Target, the UPF0122 protein HMPREF1253_1504 from Peptoniphilus: MLEDVFKMNMLLDYYGDLLSEKQRKSMKLYYNFDYSLNEIAEDLNISKQAVSENLKRGEQNLEEFEDKLQLIKSRKFTEQKNKRLKILFEELKKNSKDIDLVTLNKIYDELFNGEVTDGI

Starting binder, a 72-residue miniprotein: SEKEKRMKILKKKLKILNENIEVNPSNIEKLEKMEKENGGNKKIKEIIKEIEEQKEKYKRQKSLLKEFMKNQ

The two are predicted to dock like this:
């Protein structure tokens, strides 16, 4: 299903580096490139059964990583907070007299400049 | 080994989380001073609140990451 593929692509983006190399390779070919199990087996020179196991284990591991680390779940919270903060800063700059804009702009830059959003 | 690779990745993420947690205290102090100088400005209070909530989220992420690393 497209929803399952979207979910797995997001999990791969966040946690793919935590998978074993062989799990990651099979998962990317299947979910990123729409390879069939046979095509993956041929491309990696392994059995179809090994491909199926890599996918099953990879999917289970990605779901466990999110269950334990919750980076995707918390992304909405962070995005909502950043959006709200940017609005508040803009309103403060626009509507305030005698605000130290130099300090305010430095704080804004430190909050939003150079932040690494990501998975693992 | 793959276990060593995983731990290296997790330690790098932990370092980033620690840096994010430590940046916010100085900014909160600056904002609190600015708030006092502006008569308890409501917008500045809201900004401080949002930043404090982000800091608590980073602390929670750090706790989850440390627990995950312990069980690896």
């Amino acid at each position: 299903m497209l929803e399952d593929v979207f979910k797995m692509n997001m999990l791969l983006d966040y946690y793919g580096d935590l998978l074993s190399e062989k799990q990651r390779k099979s998962m990317k070919l299947y979910y990123n490139f729409d390879y069939s199990l046979n095509e993956i087996a041929e491309d990696l020179n392994i059995s179809k059964q090994a491909v199926s196991e890599n996918l099953k284990r990879g999917e289970q591991n990605l779901e466990e990583f999110e269950d334990k680390l919750q980076l995707i779940k918390s992304r909405k919270f962070t995005e909502q907070k950043n959006k709200r903060l940017k609005i508040l800063f803009e309103e403060l700059k626009k509507n305030s007299k005698d605000i130290d804009l130099v300090t305010l702009n430095k704080i804004y830059d430190e909050l939003f400049n150079g932040e690494v959003t990501d998975g693992i | 080994s793959e276990k060593e690779k995983r731990m290296k990745i997790l330690k790098k993420k932990l370092k980033i989380l620690n840096e994010n947690i430590e940046v916010n205290p100085s900014n909160i102090e600056k904002l609190e001073k600015m708030e006092k100088e502006n008569g308890g400005n409501k917008k500045i209070k809201e900004i401080i609140k949002e930043i404090e909530e982000q800091k608590e989220k980073y602390k929670r992420q750090k706790s989850l990451l440390k627990e995950f690393m312990k069980n690896q």

The site is mostly helical. The binder's first helix meets target D17, L18, S20 and I120, and its second lies against the stretch from I99 to E110. Its third runs from target F65 to L92, passing hydrophobic patches and the charged K81, R84 and E91.

All structures and effects on binding here are computer predictions, not measurements. Each trial alters the template, meaning the best design so far, and its replacements carry forward only if they improve on it.

## Trial 1: positions 50 and 64

With E to D at position 50 and L to R at position 64, predicted binding is improved. The shorter D50 keeps the salt bridges to target K81 and R84. L64 only rested against target Q70, whereas R64 also hydrogen-bonds to S74 and the L69 backbone. These bonds plausibly explain the gain, though neither replacement is tested alone. Both enter the template.

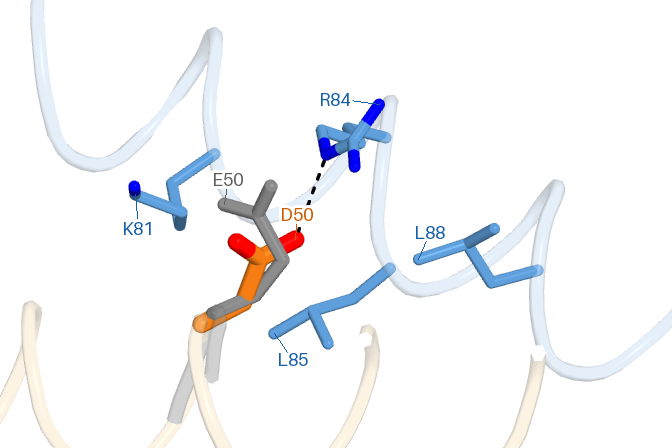
E to D at position 50 beside target K81, R84 and L85, with the old side chain gray, the new one orange and target residues blue. The close-ups each come from a single predicted structure, whose polar contacts are dashed; some don't hold up in repeat predictions, and the text doesn't count them.

## Trial 2: positions 13 and 43

Replacing K with R at both positions 13 and 43 is expected to reduce affinity. Binder K13 held target D118 by a salt bridge and a backbone hydrogen bond; R13 turns to D17 and Y14 instead. R43 touches target L92 but loses the E91 salt bridge. Keeping a charge does not guarantee keeping its partner.

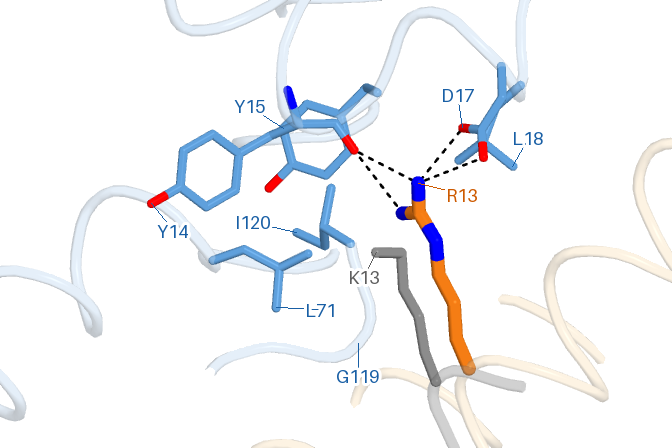
K to R at position 13, near target Y14, D17 and I120.

## Trial 3: positions 6 and 27

After R to T at position 6 and N to D at position 27, computed binding goes down sharply. T6 still touches target L18 but lacks the arginine's hydrogen bond to its backbone. N27 hydrogen-bonded to target E110, where D27 now sets acid beside acid. Either could be costly.

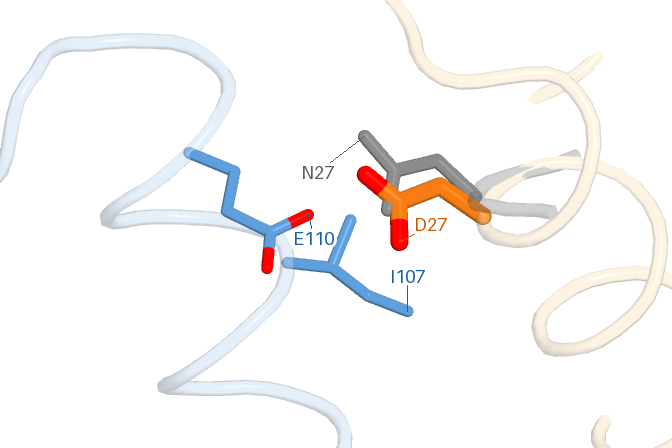
N to D at position 27, with target I107 and E110.

## Trial 4: positions 43 and 44

The design with K to R at position 43 and I to Q at position 44 scores below the template. This time R43 keeps the salt bridge to target E91, but loses the lysine's contact with L88. Q44 still meets target L92, although a polar amide probably suits that leucine less well.

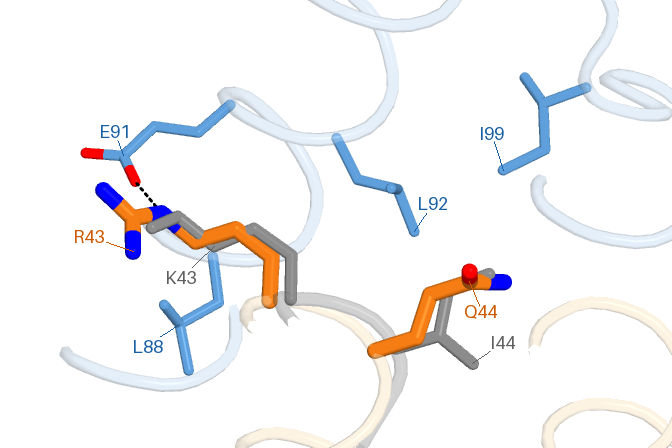
K to R at position 43 and I to Q at position 44, near target L88, E91 and L92.

## Trial 5: positions 2 and 31

Predicted binding is reduced by E to A at position 2 with L to M at position 31. A2 gives up contact with target S20 and a hydrogen bond to the E21 backbone. M31 reaches target L104 as well as I107, so the visible loss lies at position 2.

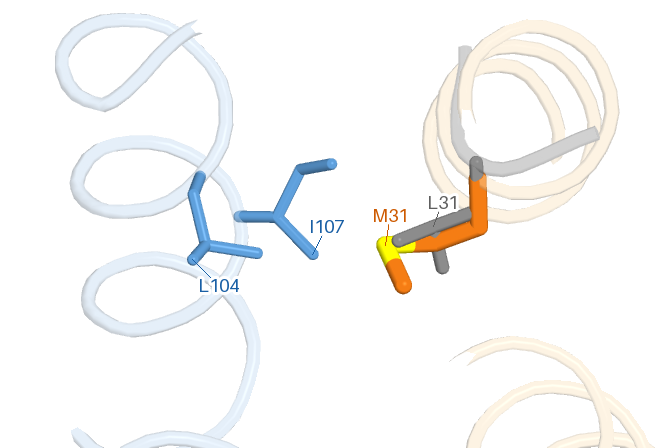
L to M at position 31, beside target L104 and I107.

## Trial 6: positions 6 and 64

Given R to Y at position 6 and R to H at position 64, the binder is predicted to bind far more weakly. The arginines hydrogen-bonded to the target backbone at L18 and L69, which stiff rings may struggle to reach. The new complex is too uncertain to check this.

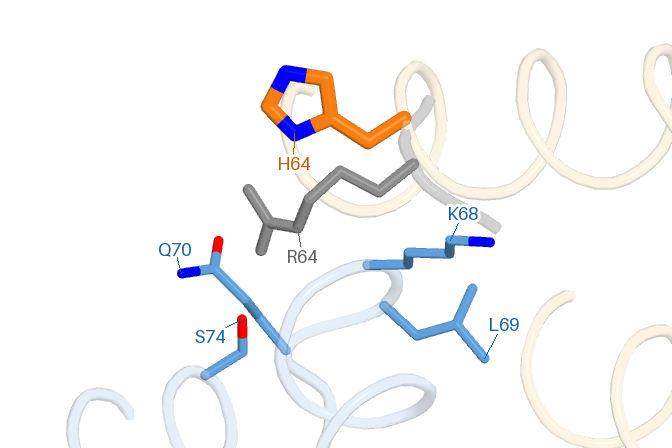
R to H at position 64, with target L69, Q70 and S74.

## Trial 7: positions 13 and 27

K to E at position 13 plus N to G at position 27 lowers computed binding. E13 has no lasting target contact, as might be expected of an acid facing D118, and binder I16 loses the target's tail too. G27, lacking a side chain, drops the bond to target E110 and only grazes I107.

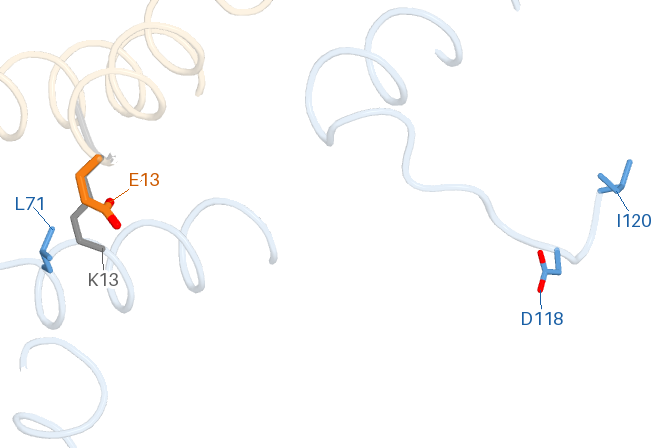
K to E at position 13, with target L71, D118 and I120.

## Trial 8: positions 5 and 68

With K to L at position 5 and F to H at position 68, predicted affinity falls steeply. K5 sat near the similarly charged target R24, while F68 lay against target F65, K68 and L69. The more polar histidine may suit that patch poorly, but no reliable placement of the binder emerges to show it.

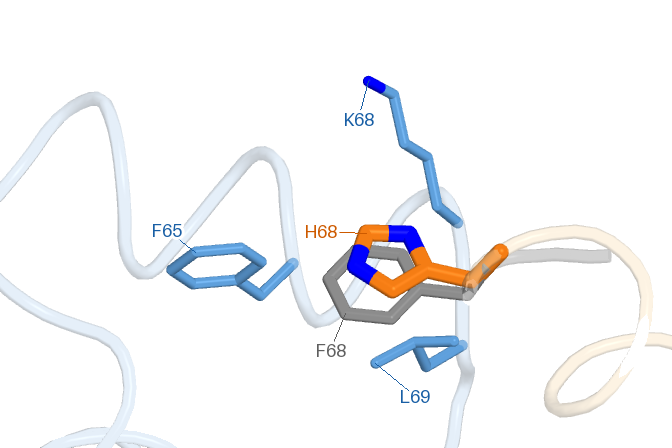
F to H at position 68, with target F65, K68 and L69.

## Trial 9: positions 13 and 64

K to Q at position 13 and R to M at position 64 together score below the template. Neutral Q13 keeps the hydrogen bond to the backbone of target D118 but cannot form the salt bridge. M64 touches target L69 and Q70 without the arginine's hydrogen bonds. Both losses could matter.

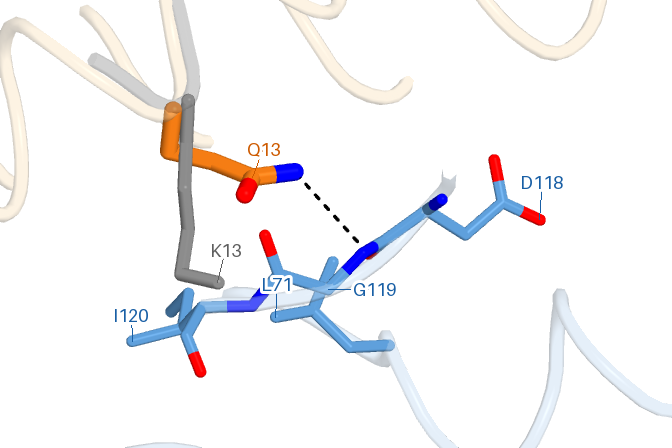
K to Q at position 13, near target D118 and I120.

## Trial 10: positions 13 and 24

Pairing K to R at position 13 with N to K at position 24 weakens predicted binding. R13 again leaves target D118 and L71 for the Y14 backbone. Position 24, in a loop, stays clear of the target either way, making R13 the likelier cause.

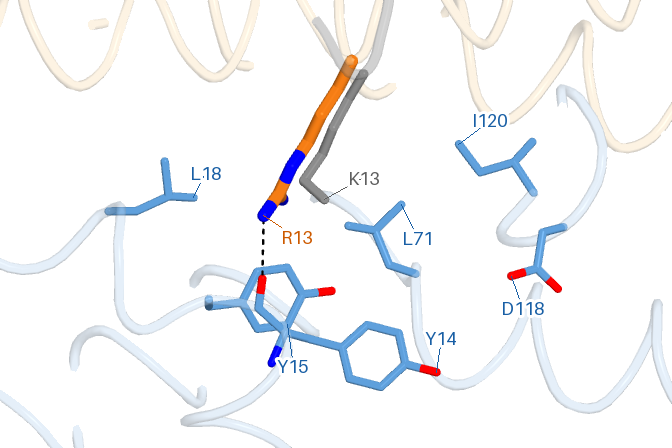
K to R at position 13, with target Y14, L71 and D118.

## Trial 11: positions 2 and 68

Computed binding goes down with E to P at position 2 and F to Y at position 68. Y68 keeps the phenylalanine's target partners, but P2 loses target S20 and E21, as A2 did. Binder K13 also lets go of target D118, which binder K12 picks up. The contacts implicate the first helix, without clearing the tyrosine.

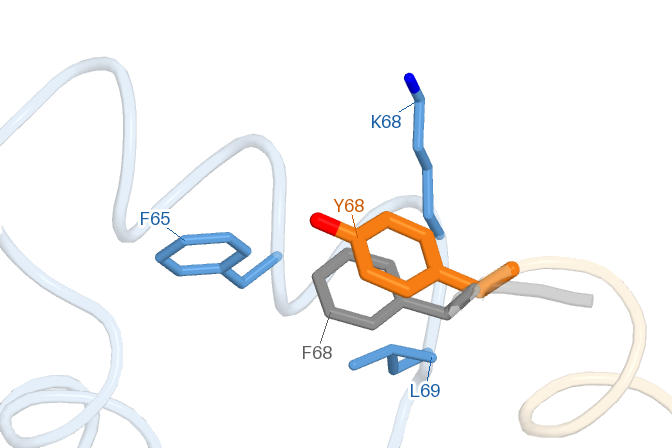
F to Y at position 68, against target F65, K68 and L69.

## Trial 12: positions 54 and 57

With Q to V at position 54 and K to N at position 57, the design is predicted to bind more tightly. V54 still touches target K81 but gives up a hydrogen bond to N82. N57 keeps the lysine's contacts with target S74 and F77, adding hydrogen bonds to T78 and the S74 backbone. A short amide seems to fit here, though the credit cannot be divided. Both replacements join the template.

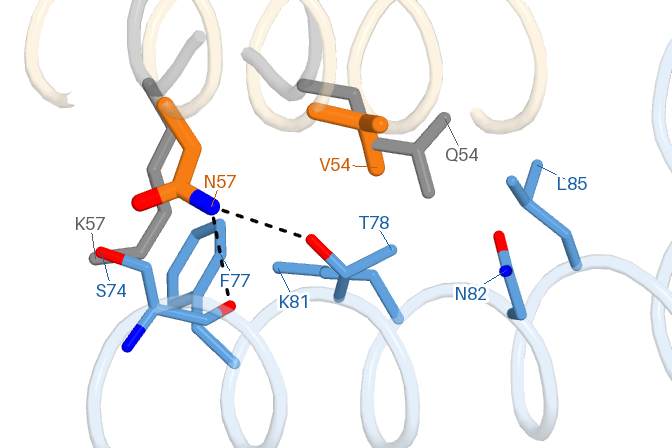
Q to V at position 54 and K to N at position 57, along target S74, F77, T78 and K81.

## Trial 13: positions 3 and 17

K to M at position 3 with L to R at position 17 is expected to reduce affinity. M3 merely brushes target L18, where K3 had no regular partner. R17 trades the leucine's hydrophobic contact with target I120 for one with R75, and the binder shifts. A charge may be unwelcome here.

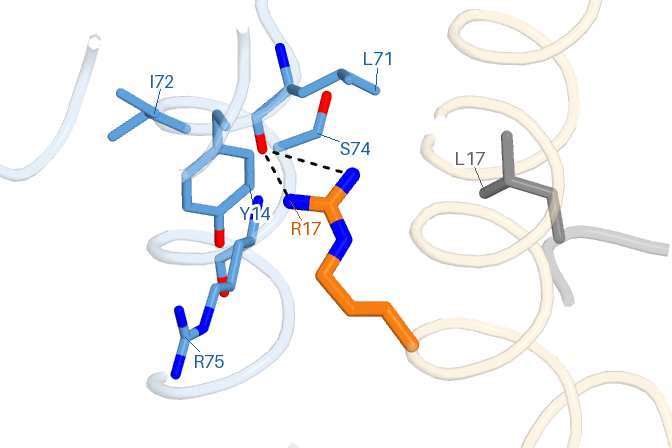
L to R at position 17 near target L71 and R75, with the old binder overlaid on the new pose.

## Trial 14: positions 34 and 65

Predicted binding is reduced after M to K at position 34 and L to I at position 65. K34 gains a salt bridge to target D100 but abandons I99 and L104. I65, branched nearer its backbone, hardly reaches target L69, which L65 lay against. The new charge pair apparently cannot repay the lost hydrophobic contact.

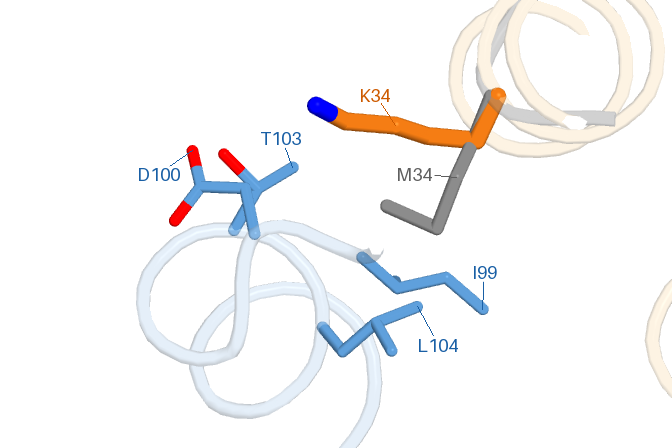
M to K at position 34, among target I99, D100, T103 and L104.

## Trial 15: positions 65 and 68

A binder with L to M at position 65 and F to L at position 68 scores below the template. M65 only skims target L69, and the smaller L68 keeps L69 but loses target F65 and K68. Hydrophobicity alone seems insufficient; shape probably matters too.

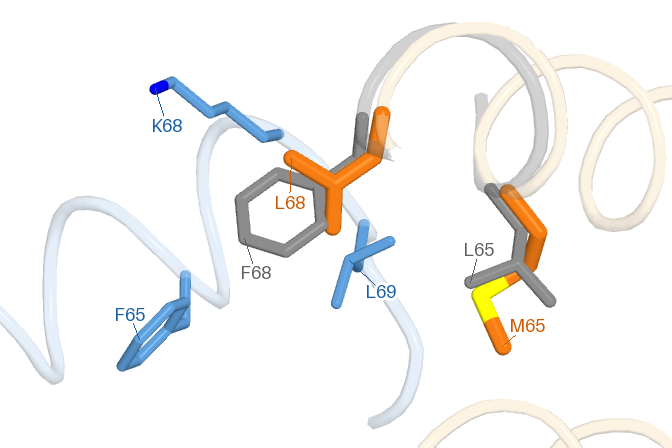
L to M at position 65 and F to L at position 68, facing target F65, K68 and L69.

## Trial 16: positions 6 and 68

R to L at position 6 and F to E at position 68 bring computed binding down. L6 touches target L18 but cannot hydrogen-bond to its backbone as R6 did. E68 forms a salt bridge with target K68 yet loses F65, again seemingly a poor exchange.

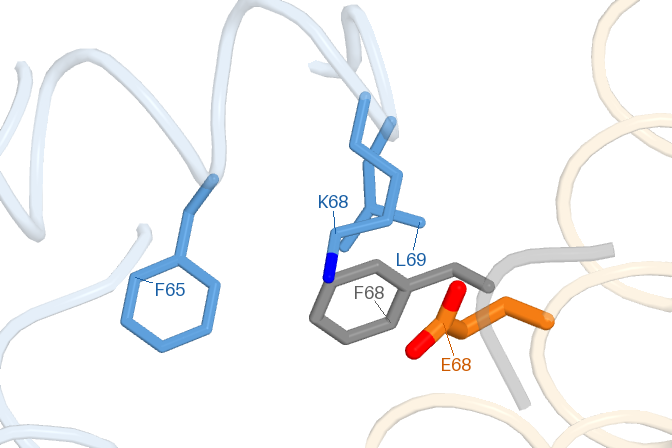
F to E at position 68, beside target F65, K68 and L69.

## Trial 17: positions 27 and 41

With N to A at position 27 and N to S at position 41, predicted binding is essentially unchanged, so the template stays. A27 swaps contact with target I107 for L111, and S41, like N41, has only a glancing contact with target L92. N27 makes no bond to target E110 in this template, so there may be little to lose.

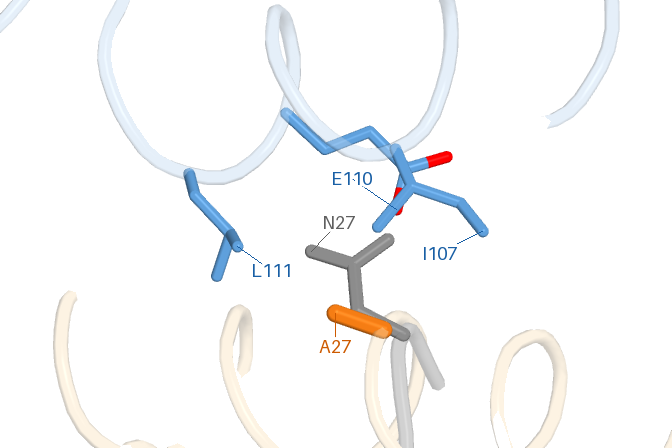
N to A at position 27, with target I107, E110 and L111.

## What the predictions favor

The best design comes from trial 12 and carries D50, V54, N57 and R64. It scores far above the start, with a confidently modelled interface.

Final sequence: SEKEKRMKILKKKLKILNENIEVNPSNIEKLEKMEKENGGNKKIKEIIKDIEEVKENYKRQKSRLKEFMKNQ

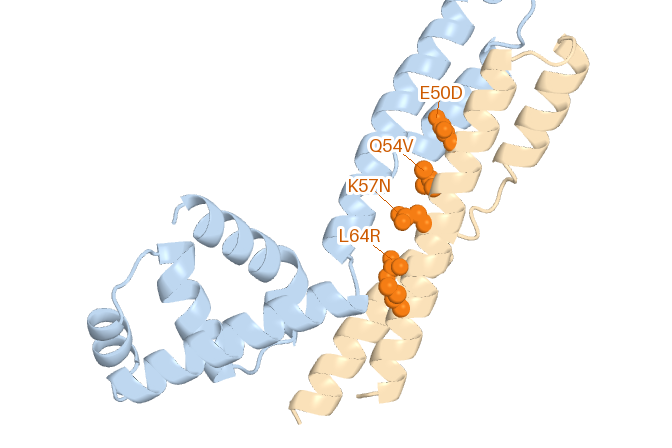
The final complex, with the target pale blue, the binder pale orange and side chains that differ from the start as orange spheres.

Because replacements came in pairs, preferences at single positions are inferences. On the third helix, the predictions favor hydrogen bonding to target L69, S74 and T78 through binder N57 and R64. They retain an acid at position 50 for target K81 and R84, and K43 for target E91. Hydrophobic I44, I47 and I51 cover the target's leucines, while L65 and F68 cover the patch around target F65 and L69.

On the first helix, they favor E2 and R6 for bonds to the target backbone, K13 facing target D118, and L17 against target I120. On the second, they favor hydrophobic M34 against target I99 and L104, while position 27 tolerates alanine.

The predictions argue against placing an acid beside target E110 or D118, giving up backbone hydrogen bonds, and trading hydrophobic contact for a salt bridge. Even K to R at position 13 appears to cost a useful fit.